# Mutating a nanobody against an Actinokineospora secreted protein

The target is a secreted protein from Actinokineospora, or possibly one domain of it.

Target sequence: MAPASATTLVIPCTPDPANNRWSCTNRPNTEIIDDHVTVGHLQRSRNYFFCRQDGDGPLGTHWIYTRADNGNYGFARGNDVFETDGLPDC

Starting nanobody, numbered sequentially along the chain: QVQLVESGGGLVQAGGSLKVSCAASGRSISNLTMAWFRQAPGKEREFVSGINKDGITAYADSVKGRFTISRDNTKNTVSLQMDSLKPEDTAVYYCAATYINLVTKYLEDDFAYWGQGTQVTVSS

Predicted starting complex, target first:
């Protein structure tokens, strides 16, 4: 059992290559955004993500493409989805 | 949001040619993977052809050598030139788009945006 102060709270993204997606950990109730509009949420903390779109700005400016609980596609903020360095670029 | 509108469908004799086009609006397709899927009556929708943002193309085995996909980012369109048409190509053809930069495997569930479809009918 990992120590409480270690990185025990995050399992890295796990590939699901048959379906072009990765299972990653996200913050509860992560907001999903398309074209500056909220299109849905992810209530569960482990979901599928497709690709990462890096921005030009400082930490937290990357976006992770996913499908919200309601079926709409959009982007989660990078700070809401953990350990995504291994995802392909969008 | 992006809206996709297909055009160019119609009736053509077997062995003939037809070009279907997909006009996109709302945002540029330059960062999107674009694809054509088709659905014949009583059958599941199936992948036909795709082209990713880098211009890498893919084709279903049943259409290789007969169909050619192309994109024109300045006109915000994607097209499918269909040659040597067969009655088996009869279907509603759908344009679809995704932010996922696909290369070889095109799954229907990867696509967020869909057109309403255009009917292609190939008579024997």
């Amino acid at each position: 059992m990992a120590p409480a102060s270690a990185t025990t709270l995050v399992i890295p993204c796990t590939p699901d290559p048959a379906n072009n997606r990765w299972s990653c950990t996200n913050r509860p109730n992560t907001e999903i955004i398309d074209d500056h509009v909220t299109v849905g949420h992810l209530q569960r903390s482990r979901n599928y993500f497709f690709c990462r779109q890096d921005g030009d700005g400082p930490l937290g400016t990357h976006w992770i493409y996913t499908r919200a609980d309601n079926g709409n596609y959009g982007f989660a903020r990078g700070n809401d989805v953990f350990e995504t360095d291994g995802l392909p670029d969008c | 949001q992006v809206q996709l509108v297909e055009s160019g469908g119609g009736l053509v004799q077997a062995g003939g040619s037809l070009k279907v086009s997909c006009a996109a609006s709302g945002r540029s397709i330059s960062n999107l993977t674009m694809a054509w899927f088709r659905q014949a009556p009583g059958k599941e929708r199936e992948f036909v052809s795709g082209i990713n943002k880098d211009g890498i193309t893919a084709y279903a085995d049943s259409v290789k050598g007969r169909f050619t996909i192309s994109r024109d980012n300045t006109k915000n369109t994607v097209s499918l030139q269909m040659d040597s048409l067969k009655p088996e190509d009869t279907a509603v053809y759908y344009c679809a788009a995704t932010y996922i930069n696909l290369v070889t495997k095109y799954l229907e569930d990867d696509f967020a945006y869909w057109g309403q479809g255009t009917q292609v009918t190939v008579s024997s």

All structures and binding effects described here come from computation, and none has been measured in a laboratory.

## Mutant 1: K105P+F111M

The starting nanobody is the first incumbent, the design to beat, and both mutations fall in its CDR3. Lys105 hydrogen-bonds to the backbone of target Ala18 and, through its own backbone, to target Asn20. Phe111 only grazes target Tyr73.

The calculation strongly disfavors the pair, and the incumbent stays. The mutant cannot be placed reliably on the target, and this comparison alone cannot divide the blame.

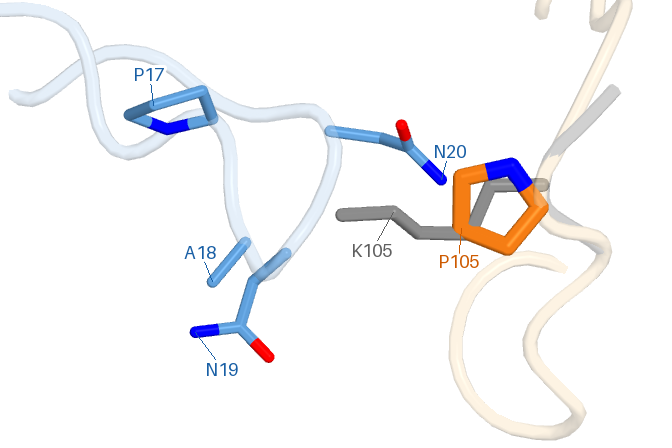
K105P, overlaid on the earlier design's pose beside target Pro17, Ala18, Asn19 and Asn20, with the old side chain gray, the new one orange and target residues blue. The close-ups each come from a single predicted structure, whose polar contacts are dashed; some don't hold up in repeat predictions, and the text doesn't count them.

## Mutant 2: K53M+L107N

In the binder's CDR2, Lys53 hydrogen-bonds to the backbone of target Cys90. In CDR3, Leu107 rests against target Asn19.

This mutant is predicted to bind far more weakly and is dropped. No dependable binding mode emerges. Methionine lacks lysine's donor group and asparagine offers less nonpolar surface than leucine, so either change could be responsible.

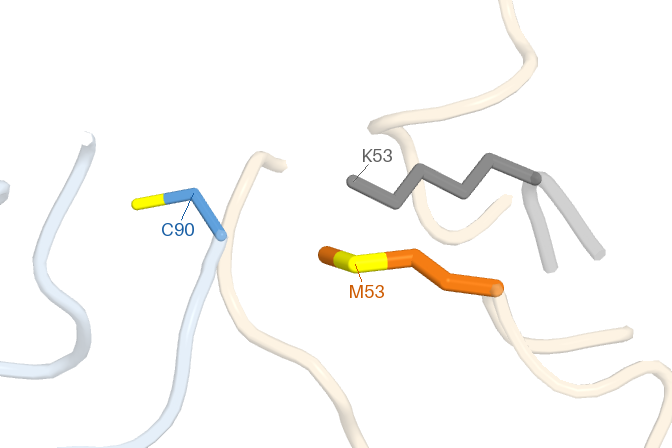
K53M, shown with target Cys90.

## Mutant 3: F111M

Here binder Phe111, with its marginal contact to target Tyr73, is changed alone.

The mutation is heavily disfavored by the calculation and is not kept. Met111 grazes Tyr73 just as phenylalanine does, so the contacts do not explain the loss. The ring may help hold CDR3 in shape.

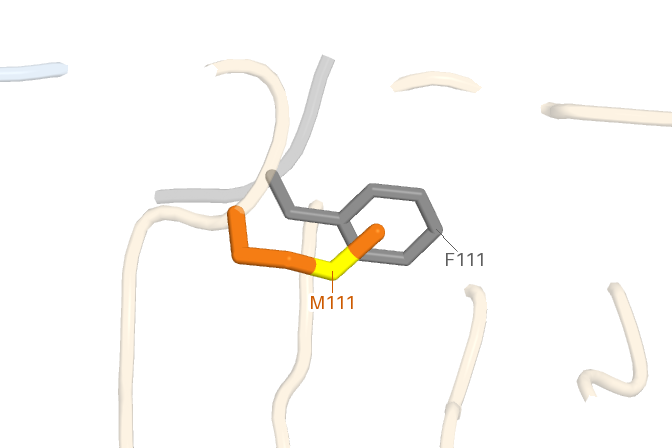
F111M, with no target residue near enough to be drawn.

## Mutant 4: S30G+K105P

Binder Ser30, in CDR1, has no persistent contact with the target. Lys105 supplies the hydrogen bonds to target Ala18 and Asn20.

Much weaker binding is predicted, so the incumbent stands. The mutant's position on the target is uncertain. Glycine could loosen CDR1, but the proline shared with mutant 1 is the more obvious suspect.

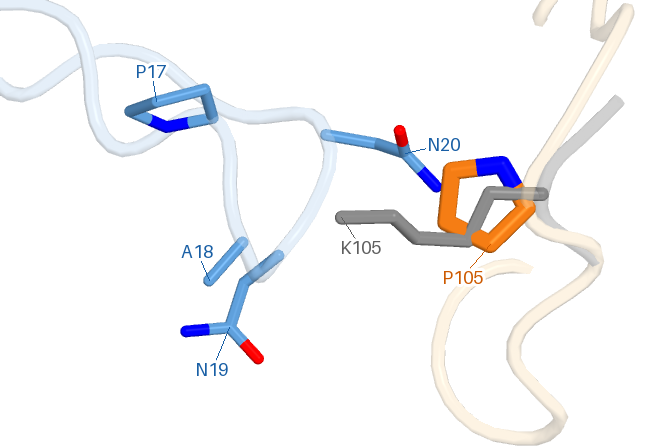
K105P, overlaid on the earlier design's pose near target Pro17 through Asn20.

## Mutant 5: K105P

Binder Lys105, bonded to the target loop at Ala18 and Asn20, is now the only residue changed.

The calculation strongly disfavors proline by itself, and it is discarded. Again the complex has no trustworthy arrangement. Proline removes both the side-chain amine and the backbone NH, and it restricts the backbone's angles, which probably spoils the fit to this loop. That would suffice to account for mutant 4, leaving the effect of S30G unknown.

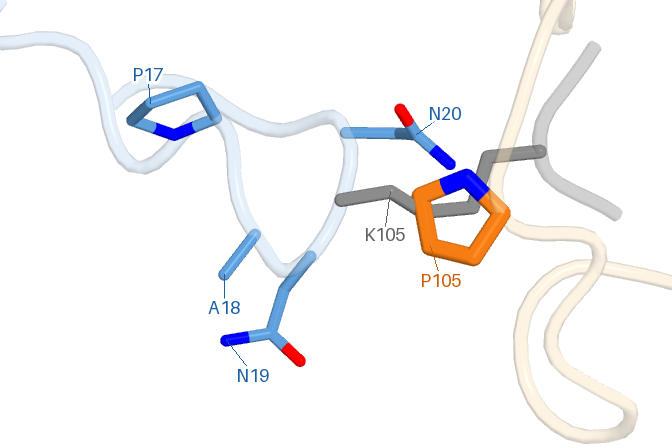
K105P, next to target Pro17, Ala18, Asn19 and Asn20.

## Mutant 6: T98V

Thr98, near the start of the binder's CDR3, lightly brushes target Tyr65.

The valine mutant is predicted to bind much more weakly and is set aside. It yields no convincing placement on the target. Valine has nearly threonine's shape but no hydroxyl, which suggests that the hydroxyl supports the binder's own loop.

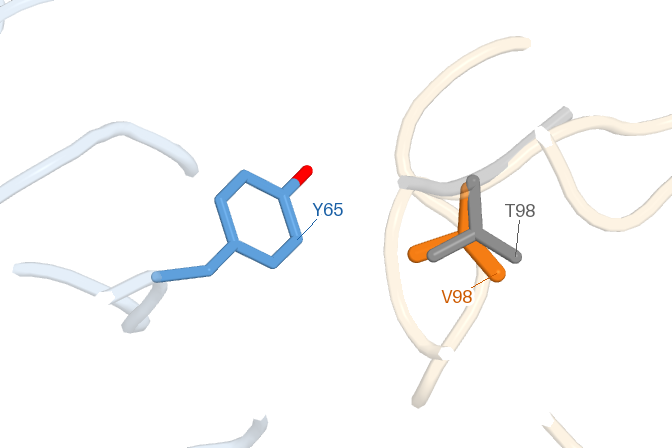
T98V, shown with target Tyr65.

## Mutant 7: R27K

Arg27, in the binder's CDR1, forms a salt bridge with target Asp34.

Lysine is favored by the calculation, and this mutant becomes the incumbent. Lys27 pairs with both Asp34 and Asp35 of the target. The positive charge is preserved, and the compact amine probably sits more easily between the neighboring carboxylates than arginine's broad guanidinium.

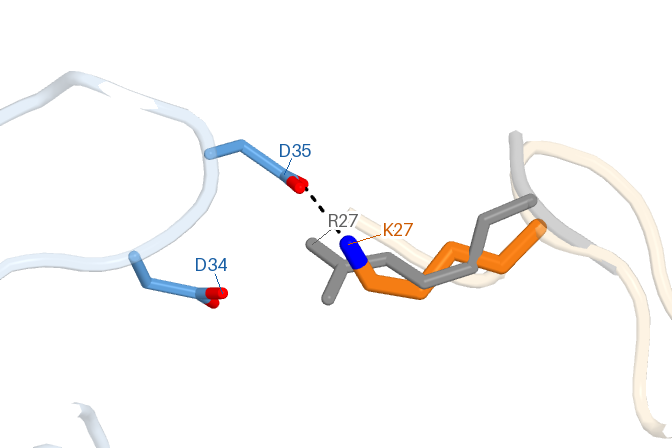
R27K, beside target Asp34 and Asp35.

## Mutant 8: L107V

On the incumbent carrying R27K, the mutation shortens Leu107, which lies against target Asn19.

Predicted binding is far weaker, and leucine stays. Val107 has no lasting target contact, and binder Lys105 and Asp110 lose their hold on target Asn20. New contacts, from binder Asn31 to target Cys90 and from binder Lys53 to the backbone of target Asp89, do not compensate. Valine seems too short to keep this stretch of CDR3 seated.

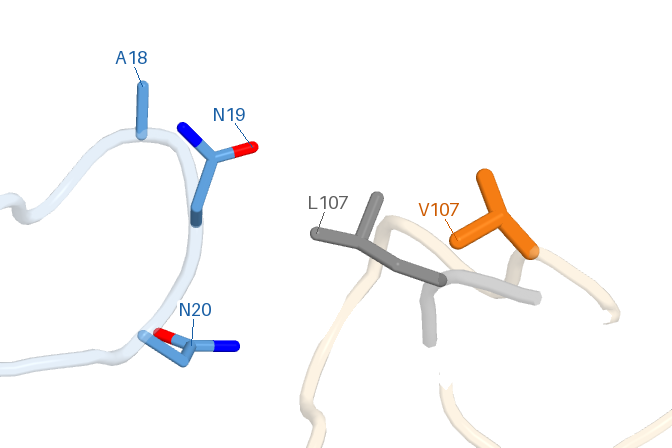
L107V, with target Ala18, Asn19 and Asn20.

## Mutant 9: F111M

Methionine again replaces binder Phe111, at the fringe of target Tyr73, this time with Lys27 present.

The calculation disfavors it by a wide margin, leaving the incumbent in place. The faint contact with Tyr73 persists. As in mutant 3, the cause may lie within the binder.

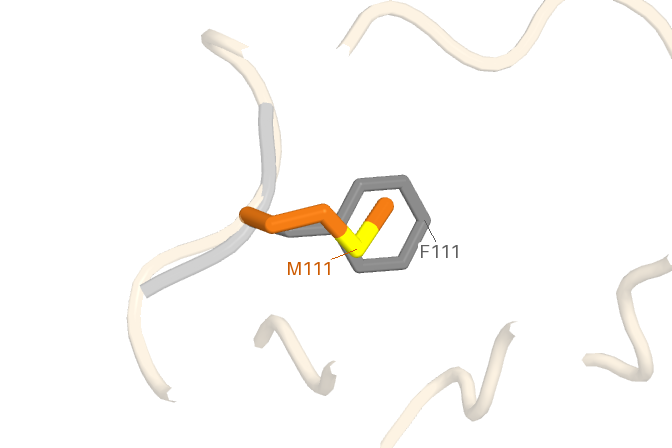
F111M, with no target residue within drawing range.

## Mutant 10: F111H

Binder Phe111, only just in contact with target Tyr73, is exchanged for a smaller, polar ring.

This mutant is predicted to bind more weakly and is not adopted, though the penalty is smaller than for methionine. His111 still skims Tyr73. A flat ring may preserve part of phenylalanine's structural role, while falling short of its nonpolar bulk.

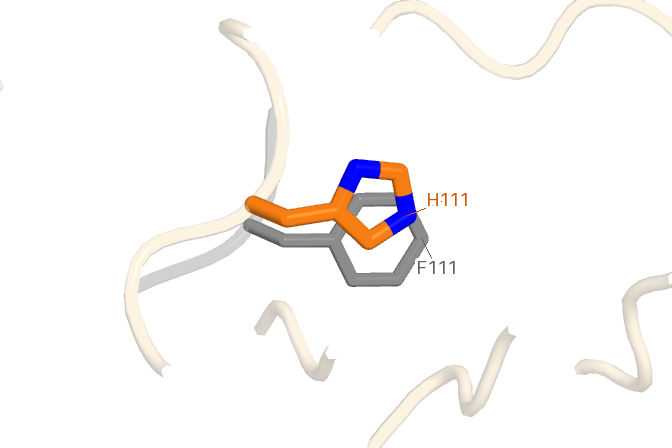
F111H, with no target residue close enough to appear.

## Mutant 11: K105S+F111I

In the incumbent, Lys105 hydrogen-bonds to target Asn20 through its backbone, and Phe111 grazes target Tyr73.

The combination is strongly disfavored by the calculation, and neither mutation is retained. Its binding mode is unresolved. Serine can still make backbone hydrogen bonds, and the other replacements of Phe111 are costly, so this result does not show that position 105 requires lysine.

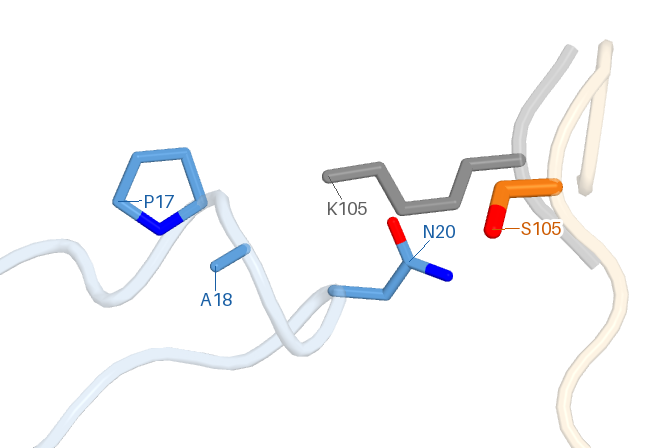
K105S, near target Pro17, Ala18 and Asn20.

## Mutant 12: Y99I+L107I

Within the binder's CDR3, Tyr99 lies against target Tyr65 and Phe75, and Leu107 against target Asn19.

Predicted binding is essentially unchanged, so the incumbent remains. Ile99 keeps the contacts with both rings and reaches target Cys90, while Ile107 still meets Asn19. Binder Asp109 gains a salt bridge with target Arg67. However, binder Lys27 loses its salt bridges, and binder Gln1 loses its backbone hydrogen bond to target Asp35.

These gains and losses may cancel. Isoleucine and valine are both branched near the backbone, so the trouble with Val107 is more likely its size than its branching.

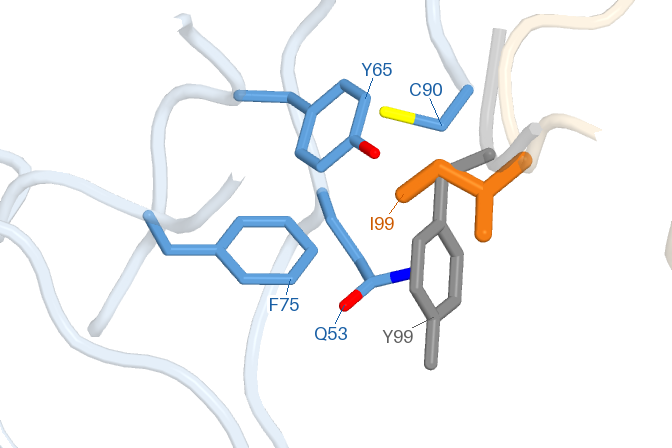
Y99I, among target Gln53, Tyr65, Phe75 and Cys90.

## Mutant 13: N31I+Y99R

Binder Asn31, in CDR1, makes no regular contact with the target. Binder Tyr99 sits against target Tyr65 and Phe75.

The pair is predicted to bind more tightly, and both mutations enter the incumbent. Arg99 maintains the packing against Tyr65 and Phe75 and adds a hydrogen bond to target Gln53. Arginine plausibly suits this spot because its long chain and flat charged end can lie along aromatic rings while donating to a polar neighbor. Ile31 has no consistent target contact, but neither mutation is tested alone, so the gain belongs to the pair.

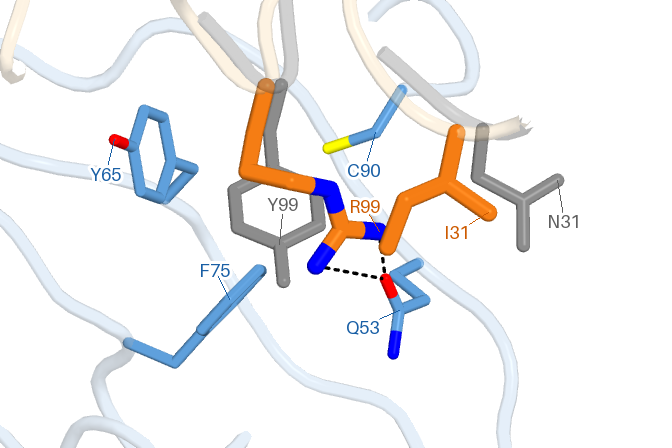
Y99R and N31I, with target Gln53, Tyr65, Phe75 and Cys90.

## Mutant 14: N101F+F111Y

Both mutations enlarge CDR3 residues at the margin of the interface. Binder Asn101 brushes target Asp89 and Cys90, and binder Phe111 brushes target Tyr73.

The calculation strongly disfavors this mutant, and it goes no further. No reliable complex is obtained. A ring at 101 might crowd the target, or a hydroxyl at 111 might disturb the binder's packing, and the two effects cannot be separated.

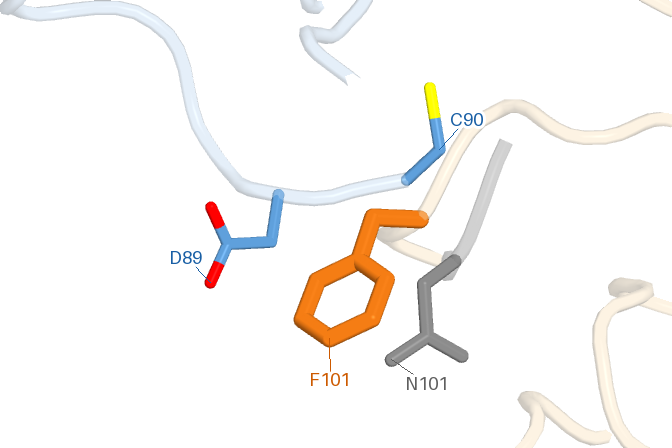
N101F, beside target Asp89 and Cys90.

## Mutant 15: L107V

Binder Leu107, still against target Asn19, is shortened in the incumbent that now includes Ile31 and Arg99.

Binding is predicted to be much weaker, so leucine is kept. Val107 loses steady contact with the target, and binder Asp110 no longer packs against target Asn20. The echo of mutant 8 suggests that position 107 also helps position its neighbors.

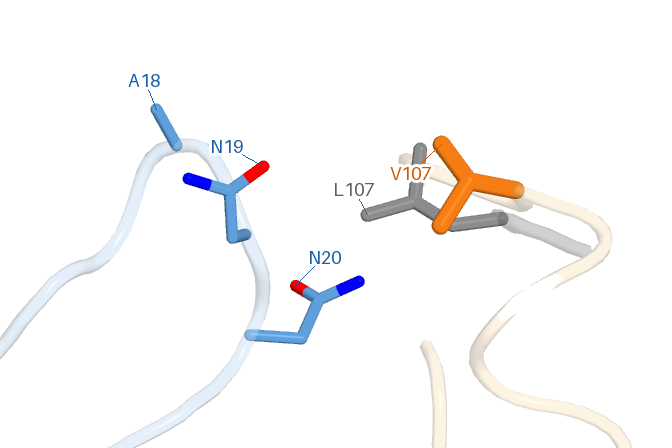
L107V, near target Ala18, Asn19 and Asn20.

## Mutant 16: K53L+D109Q

Binder Lys53 hydrogen-bonds to the backbone of target Cys90. The backbone of binder Asp109, in CDR3, hydrogen-bonds to target Tyr73.

This pair is heavily disfavored by the calculation and is not carried forward. Leu53 loses the hydrogen bond and merely skims Cys90. Gln109 bonds to target Asn19 and, through its backbone, to target Arg67 and Tyr73, so added hydrogen bonds do not guarantee a gain. Losing the amine at 53 is a plausible cause, as in mutant 2, but removing the negative charge near Arg67 could also matter.

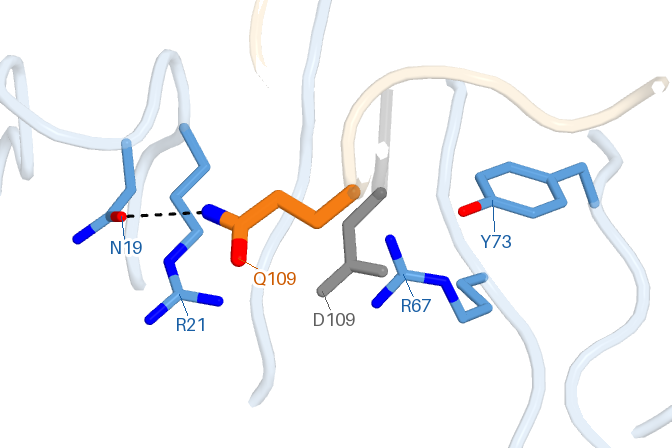
D109Q, with target Asn19, Arg21, Arg67 and Tyr73.

## Mutant 17: D110N

Asp110, in the binder's CDR3, hydrogen-bonds to target Asn20 and also packs against it.

The mutant is predicted to bind more tightly and takes over as the incumbent. Asn110 keeps a hydrogen bond to Asn20 and adds one to the backbone of target Asn19. Aspartate's carboxylate normally only accepts hydrogen bonds, whereas asparagine's similarly sized amide can also donate. That versatility probably suits this uncharged, polar stretch of loop.

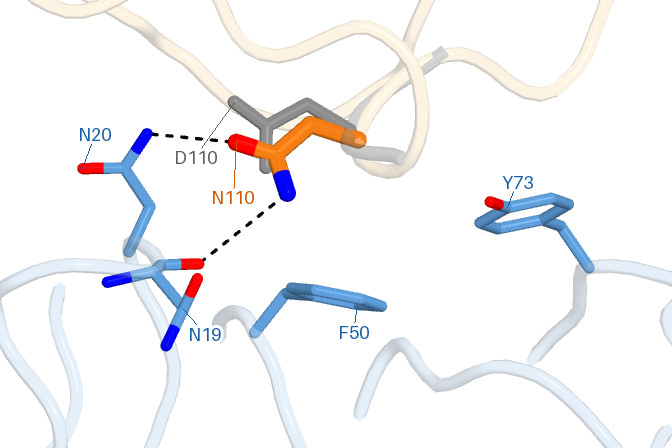
D110N, among target Asn19, Asn20, Phe50 and Tyr73.

## The resulting design

The best design overall is mutant 17, which carries R27K+N31I+Y99R+D110N. It is predicted to bind far more tightly than the starting nanobody, and its interface is modelled with confidence.

Final sequence: QVQLVESGGGLVQAGGSLKVSCAASGKSISILTMAWFRQAPGKEREFVSGINKDGITAYADSVKGRFTISRDNTKNTVSLQMDSLKPEDTAVYYCAATRINLVTKYLEDNFAYWGQGTQVTVSS

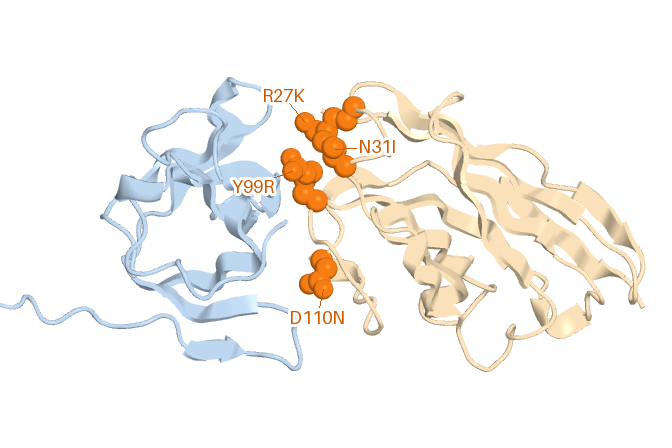
The whole final complex, with the target pale blue, the binder pale orange and the side chains that differ from the start as orange spheres.

## What the predictions favor against this target

CDR3 carries most of the modelled interface. At the target's Asn19 and Asn20 loop, the predictions favor an amide at binder position 110, a nonpolar side chain larger than valine at 107, and a backbone at 105 that is free to hydrogen-bond. Binder Leu102 adds packing against Asn20.

On the target's strands, binder Arg99 covers Tyr65 and Phe75 while bonding to Gln53, and is favored in combination with Ile31. Binder Ile100 meets target Phe50 and Tyr65, and binder Ala112 and the backbone of Asp109 meet target Tyr73. Positions 100, 102 and 112 are never varied, so their best side chains are unknown.

At target Asp34 and Asp35, the calculation prefers lysine to arginine at binder position 27, with binder Tyr113 and Gln1 supplying hydrogen bonds. A donor such as binder Lys53 appears useful at target Cys90, although its replacements are tested only in pairs.

The predictions argue against proline at binder position 105, valine at 98 or 107, and replacing Phe111. Thr98 and Phe111 hardly touch the target, yet changing them is predicted to weaken binding, probably because they support the loop that does.